Interviewer: The target is a response regulator from a Chloroflexota bacterium: MPTKKAFVVDDNRNSAEVLSKMLMMLDIEPLICLGPREAIQRLSGDLPDVILLDVNMPGISGLEVVRYIRRDPRIANLPVIIVSSDAQTIEVANAISAGANVFLPKPVNFENLELALKDALAP

The starting minibinder is: MREALRRLRRSLDAGDRAGVFLLALLALRTGEPVSARPPRGREAELTDERVRSTRRFMRENGLDELLPEFERFVREYRRRQQ

Co-folded model of the target and the binder:
Amino acid sequence: MPTKKAFVVDDNRNSAEVLSKMLMMLDIEPLICLGPREAIQRLSGDLPDVILLDVNMPGISGLEVVRYIRRDPRIANLPVIIVSSDAQTIEVANAISAGANVFLPKPVNFENLELALKDALAP
Amino acid sequence: MREALRRLRRSLDAGDRAGVFLLALLALRTGEPVSARPPRGREAELTDERVRSTRRFMRENGLDELLPEFERFVREYRRRQQ
């Protein structure tokens, strides 16, 4: 039974680690990317089954990562879950319009993460 | 708000930018994740007609308190397109 893999993209390590622990409880192997540049670079290698992406990161925003993914035919169909809080409604809407699959509001709890993953990984 | 969210999913194509904003706003206020799966390559623009219909939907479904945030979205989105 192959283990699914997830990139967790967040410039805050503590936030990424909390989310990663929840993913491991769901038998999903996390890989933490502490920023959008690292995420983009790792997307040139082995791909995850899903990417969980914080919208508000310094420098390159989550929106730009979504656009990068959707522009590259090799990875254009990669499921993307946007994770964000109330202060970011406009950025979340823009990311969804650019092609993100699921929006998961903060604070993230285990049940809502499981629902978001089910939606993102569904055929 | 959950009832409004269900109605929105039935009545709007998730590719509508006004509808996507309202979905995101309702998800944030309810704490529930939402799927926004526009048909492949079909990203709708923010037209005056869609803004008006979304505003009407909000009034008809008891979402008047959210109108100021929706109007801010419309202004900000149009400013960024210039």

Designer: All structures and binding effects here are computed rather than measured, so they may be mistaken.

Interviewer: Take V20Y with A27M, both in the binder's second helix. V20 rests against target A93 and I96, and A27 against target F103. Does the pair help or hurt?

Designer: It hurts predicted binding, and no reliable pose emerges. Either larger side chain might crowd the interface. The starting design remains our reference.

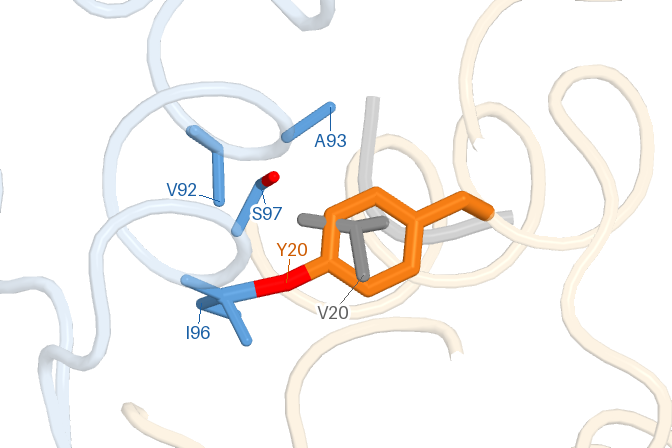
V20Y near target A93 and I96, with the old side chain gray, the new one orange and target residues blue. Each close-up shows one of several predicted models, with close polar atoms joined by dashes; a bond that most other predictions lack is treated as absent in the text.

Interviewer: Now V20M with A24V. On the same helix, A24 only grazes target T89, V92, A93 and F103. Does this variant retain less affinity than the reference?

Designer: No, it is predicted to retain about the same, so neither substitution stays. M20 keeps valine's partners and V24 meets target T89, V92 and F103, but the extra contact brings no evident gain.

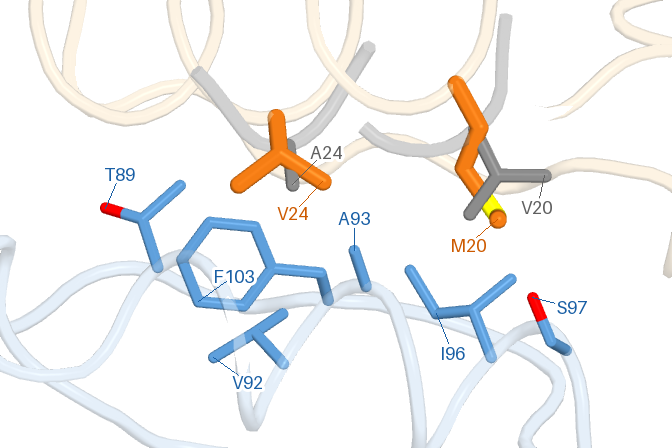
V20M and A24V beside target T89, V92, A93, I96 and F103.

Interviewer: Helical L28 lies against target S85, D86, T89 and F103. Rate A27F with L28D as positive, negative or null for affinity.

Designer: Negative, most likely, with no dependable pose. Aspartate may be repelled by target D86, or the new ring may not fit.

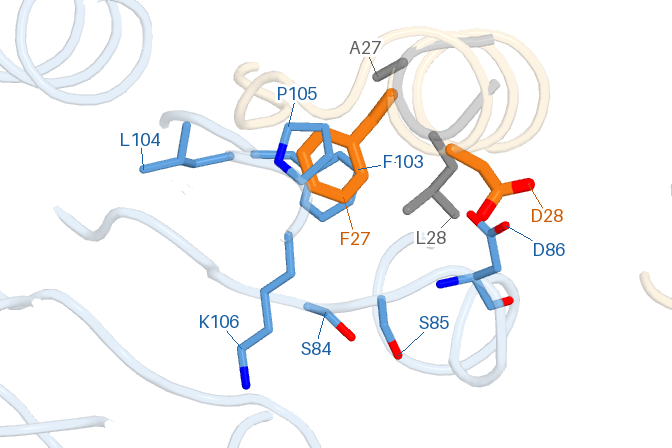
A27F and L28D, overlaid on the reference pose, near target S85, D86 and F103.

Interviewer: The binder's loop residue S35 hydrogen-bonds to target D119. If we swap in S35M, does the binder hold on differently?

Designer: Yes, it holds on better in the prediction, and becomes the reference. Methionine gives up the hydrogen bond but lies against target V102 and D119. Covering that nonpolar strand residue probably outweighs the loss.

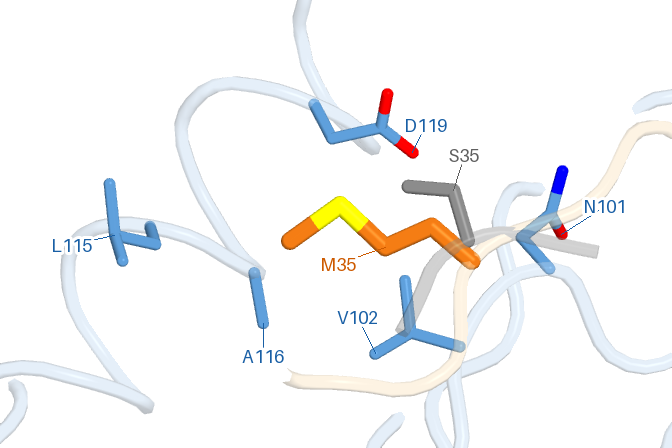
S35M beside target V102, L115 and D119.

Interviewer: Does V20G with P33E help or hurt? V20 covers target A93 and I96, while P33, in the loop, touches target N112 and L115.

Designer: It hurts badly in the prediction, leaving no trustworthy pose. Glycine removes packing and tends to loosen helices, while glutamate brings charge toward an acidic target helix. Either could be responsible.

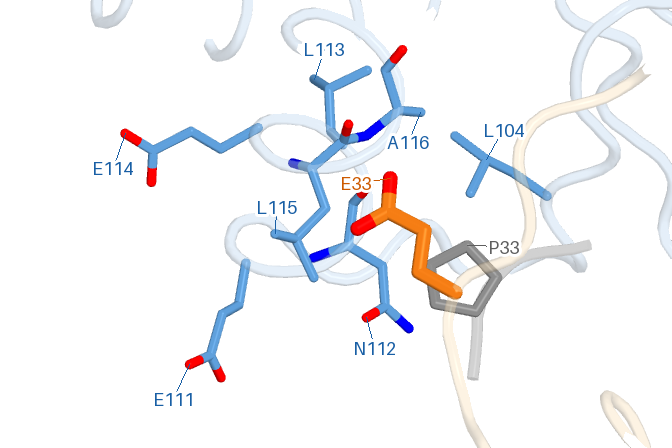
P33E, overlaid on the reference pose, near target E111, N112, E114 and L115.

Interviewer: And V20L alone, at that same contact with target A93 and I96? Does it retain less affinity?

Designer: Yes, less is predicted. Leucine touches target I96 and S97 but leaves A93, and binder F21 loses target T89. Shape seems to matter as well as hydrophobicity.

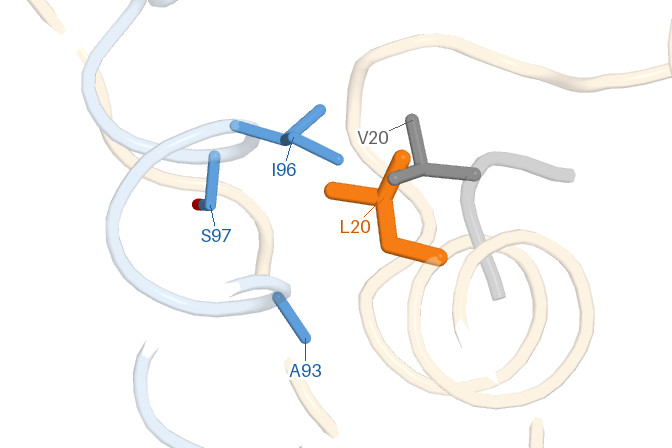
V20L beside target A93, I96 and S97.

Interviewer: Rate V20I with E65R. V20 has those same partners, and E65, in the binder's fourth helix, has no lasting target contact.

Designer: Strongly positive, most likely, and this becomes the reference. Isoleucine keeps target A93 and I96, perhaps filling the space better while preserving valine's branching near the backbone. R65 makes no steady contact, but it could contribute indirectly, so neither gets sole credit.

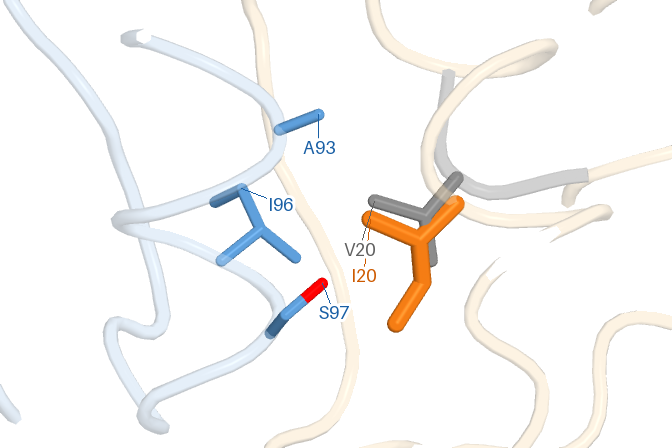
V20I beside target A93, I96 and S97.

Interviewer: Binder M35 now touches target V102, L115 and D119. With M35R, does the hold change?

Designer: Yes, the modelled hold is much weaker. The pose shifts, and arginine keeps only target D119, without a salt bridge. A charged tip seems a poor replacement for nonpolar packing, even beside an acid.

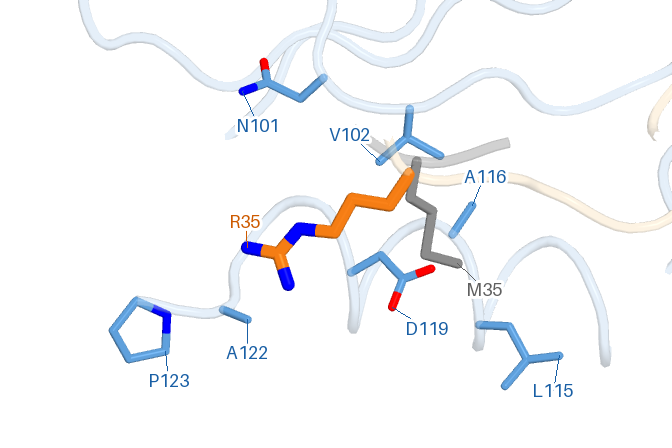
M35R near target V102, L115 and D119.

Interviewer: Binder A44, in a loop, nestles against target S97, and their backbones hydrogen-bond. Does A44G help or hurt?

Designer: It hurts predicted binding greatly. Glycine makes no steady contact. It could chemically form the same bond, so the lost methyl group and added flexibility probably let the loop drift.

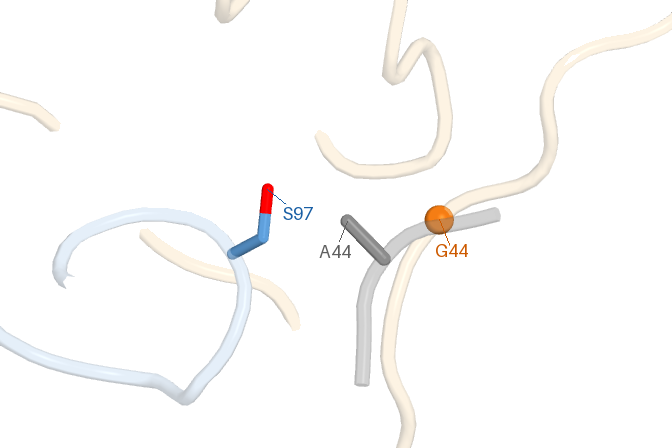
A44G beside target S97.

Interviewer: Binder L25, in the second helix, touches target T89, and loop residue P39 touches target G99. Does L25H with P39V retain less affinity?

Designer: Yes, it is expected to retain less. Histidine merely brushes target T89, and valine loses G99. Poorer helix packing or a less rigid loop could explain it.

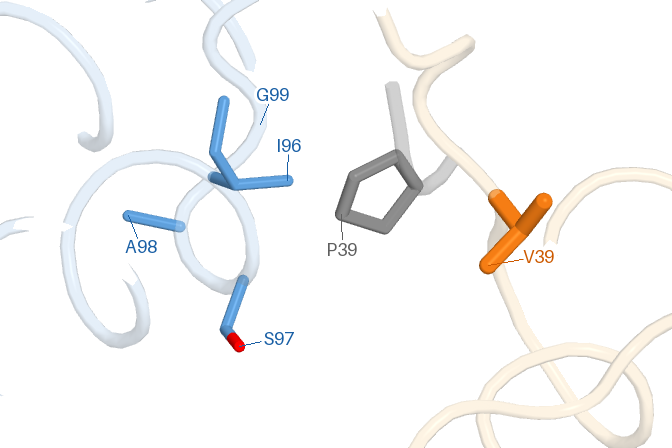
P39V near target S97, A98 and G99.

Interviewer: Rate A24M with E43P. A24 now sits against target V92 and A93. Loop residue E43 forms a salt bridge with target R67 and touches S97 and A98.

Designer: Strongly negative, most likely, and the pose is uncertain. Methionine may overfill a tight space, while proline removes the charge pairing and restricts the backbone.

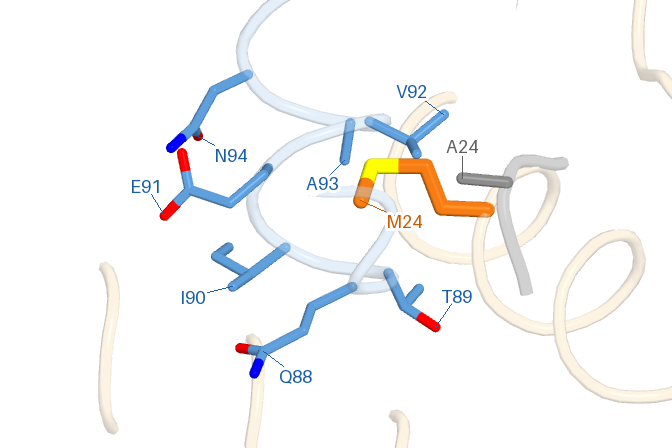
A24M, overlaid on the reference pose, near target T89, V92 and A93.

Interviewer: If we swap in A24V with L28M, does the hold change? A24 meets target V92 and A93, and L28 now meets target T89 and V92.

Designer: Yes, it weakens in the prediction. Both reach more of the target, including F103, but binder V34 loses target V92 and I96, and binder M35 loses target V102. Added bulk on the helix may displace the neighboring loop.

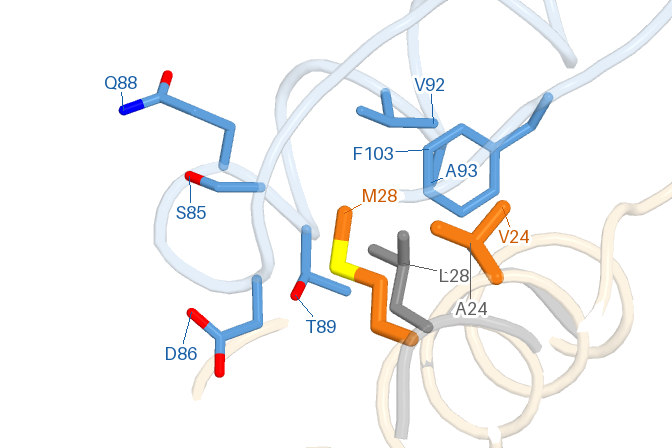
A24V and L28M, with the old binder overlaid on the new pose, near target T89, V92 and F103.

Interviewer: Does M35V help or hurt, given methionine's contacts with target V102, L115 and D119?

Designer: It hurts considerably, by prediction. Only target D119 stays in contact. Valine is nonpolar but probably too short to reach the other two.

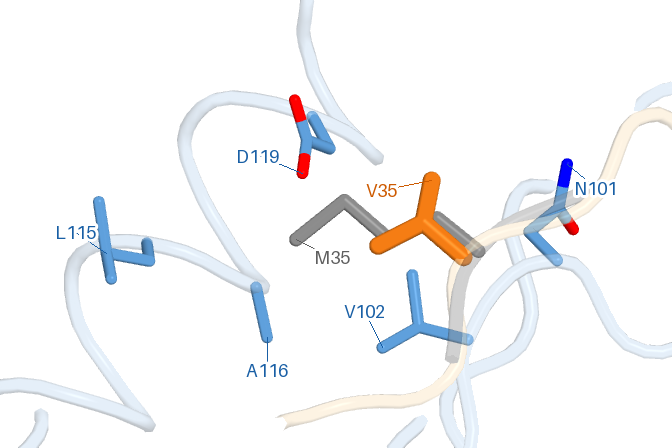
M35V near target V102, L115 and D119.

Interviewer: Binder A14 is in a loop and T30 in the second helix, and neither steadily touches the target. Does A14P with T30L retain less affinity?

Designer: No, it is predicted to hold more, and becomes the reference. Neither new residue makes steady contact. Binder P33 gains target L104 and N112, while binder M35 loses target L115. The contacts don't clearly explain the gain, though a steadier binder fold might.

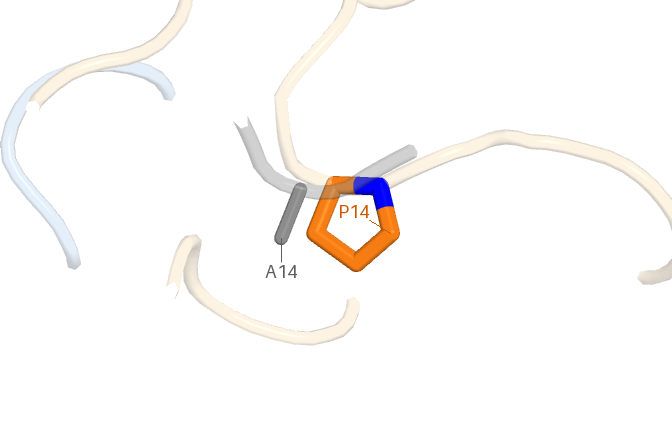
A14P, with no target residue close enough to be drawn.

Interviewer: Rate the loop substitutions P33Q and P38A together. P33 touches target L104, N112 and L115, and P38 touches target R70, G99 and N101.

Designer: Positive, most likely, so both join the reference. Glutamine lies along target V102, L115 and A116 and hydrogen-bonds to D119, while binder M35 loses V102. A38 keeps target R70 and G99. The new hydrogen bond is a plausible reason, though the two effects can't be separated.

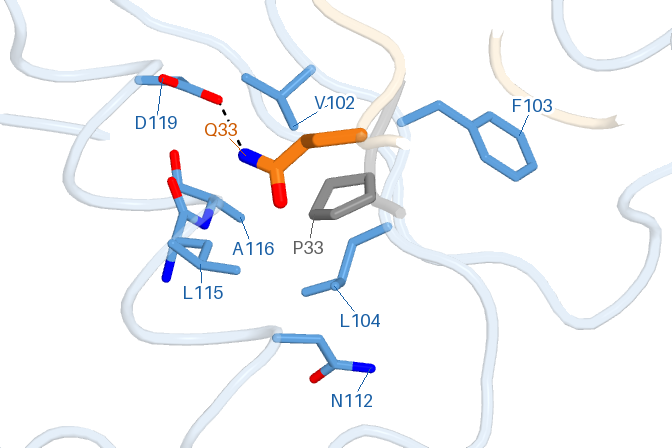
P33Q beside target V102, L115, A116 and D119.

Interviewer: Binder R17, in the second helix, hydrogen-bonds to target N94 and touches S97, where A44 has its backbone bond. With R17D and A44G, does the hold change?

Designer: Yes, the predicted hold drops sharply. D17 hydrogen-bonds to target S97 but loses N94. G44 hardly reaches S97, and binder E43 loses its salt bridge to target R67. A44G was damaging alone, so aspartate's share is unclear.

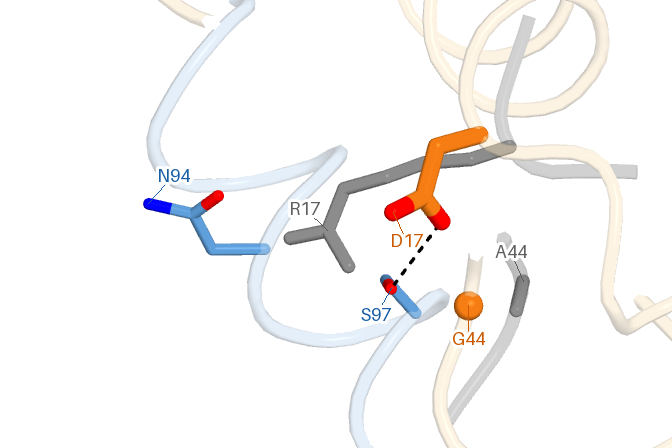
R17D and A44G near target N94 and S97.

Interviewer: Does I20M with L28Q help or hurt? I20 covers target A93 and I96, and L28 covers target T89 and V92.

Designer: It hurts heavily in the prediction. M20 loses target A93. Q28 hydrogen-bonds to target T89 and the A87 backbone but loses V92. The new polar bonds apparently don't repay the lost nonpolar packing.

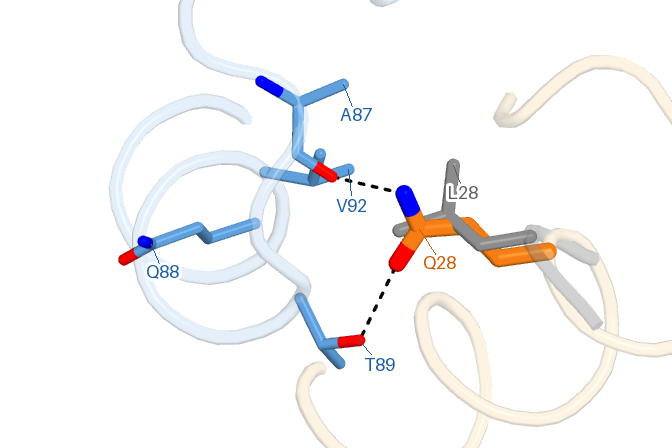
L28Q near target A87, T89 and V92.

Interviewer: Which design comes out best overall?

Designer: The one carrying A14P, V20I, T30L, P33Q, S35M, P38A and E65R. It has a confidently modelled interface and is predicted to bind far better than the start: MREALRRLRRSLDPGDRAGIFLLALLALRLGEQVMARAPRGREAELTDERVRSTRRFMRENGLDRLLPEFERFVREYRRRQQ

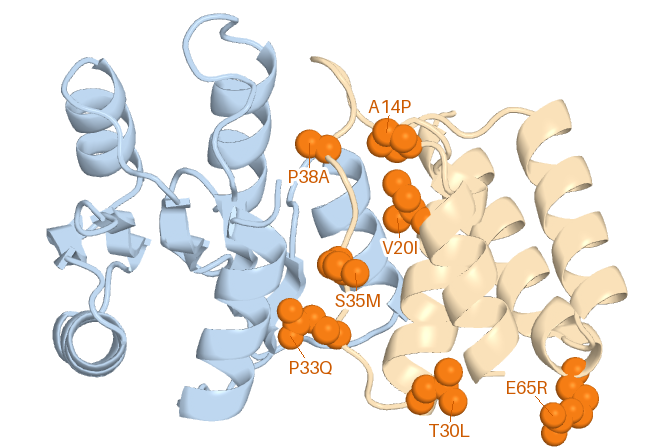
The final complex, with the target pale blue, the binder pale orange and side chains that differ from the start as orange spheres.

Interviewer: What does this target want from a binder?

Designer: The predictions favor closely fitted nonpolar side chains against target T89, V92, A93 and I96. On the binder, that means isoleucine at 20, small alanine at 24, leucines at 25 and 28, and F21, with R17 bonding to target N94 alongside.

They also favor a loop whose backbone pairs with target F103 and N101 through binder V34 and A36. Position 33 suits a neutral hydrogen-bond donor for target D119. Position 35 prefers long, uncharged methionine over serine, valine or arginine, although it ends up touching only D119. Farther along, binder E43 pairs with target R67, and A44 holds target S97.

The clearest things to avoid are leucine at 20, arginine or valine at 35, and glycine at 44. Paired substitutions also caution against extra bulk at 24 or 27 and polar residues at 25 or 28.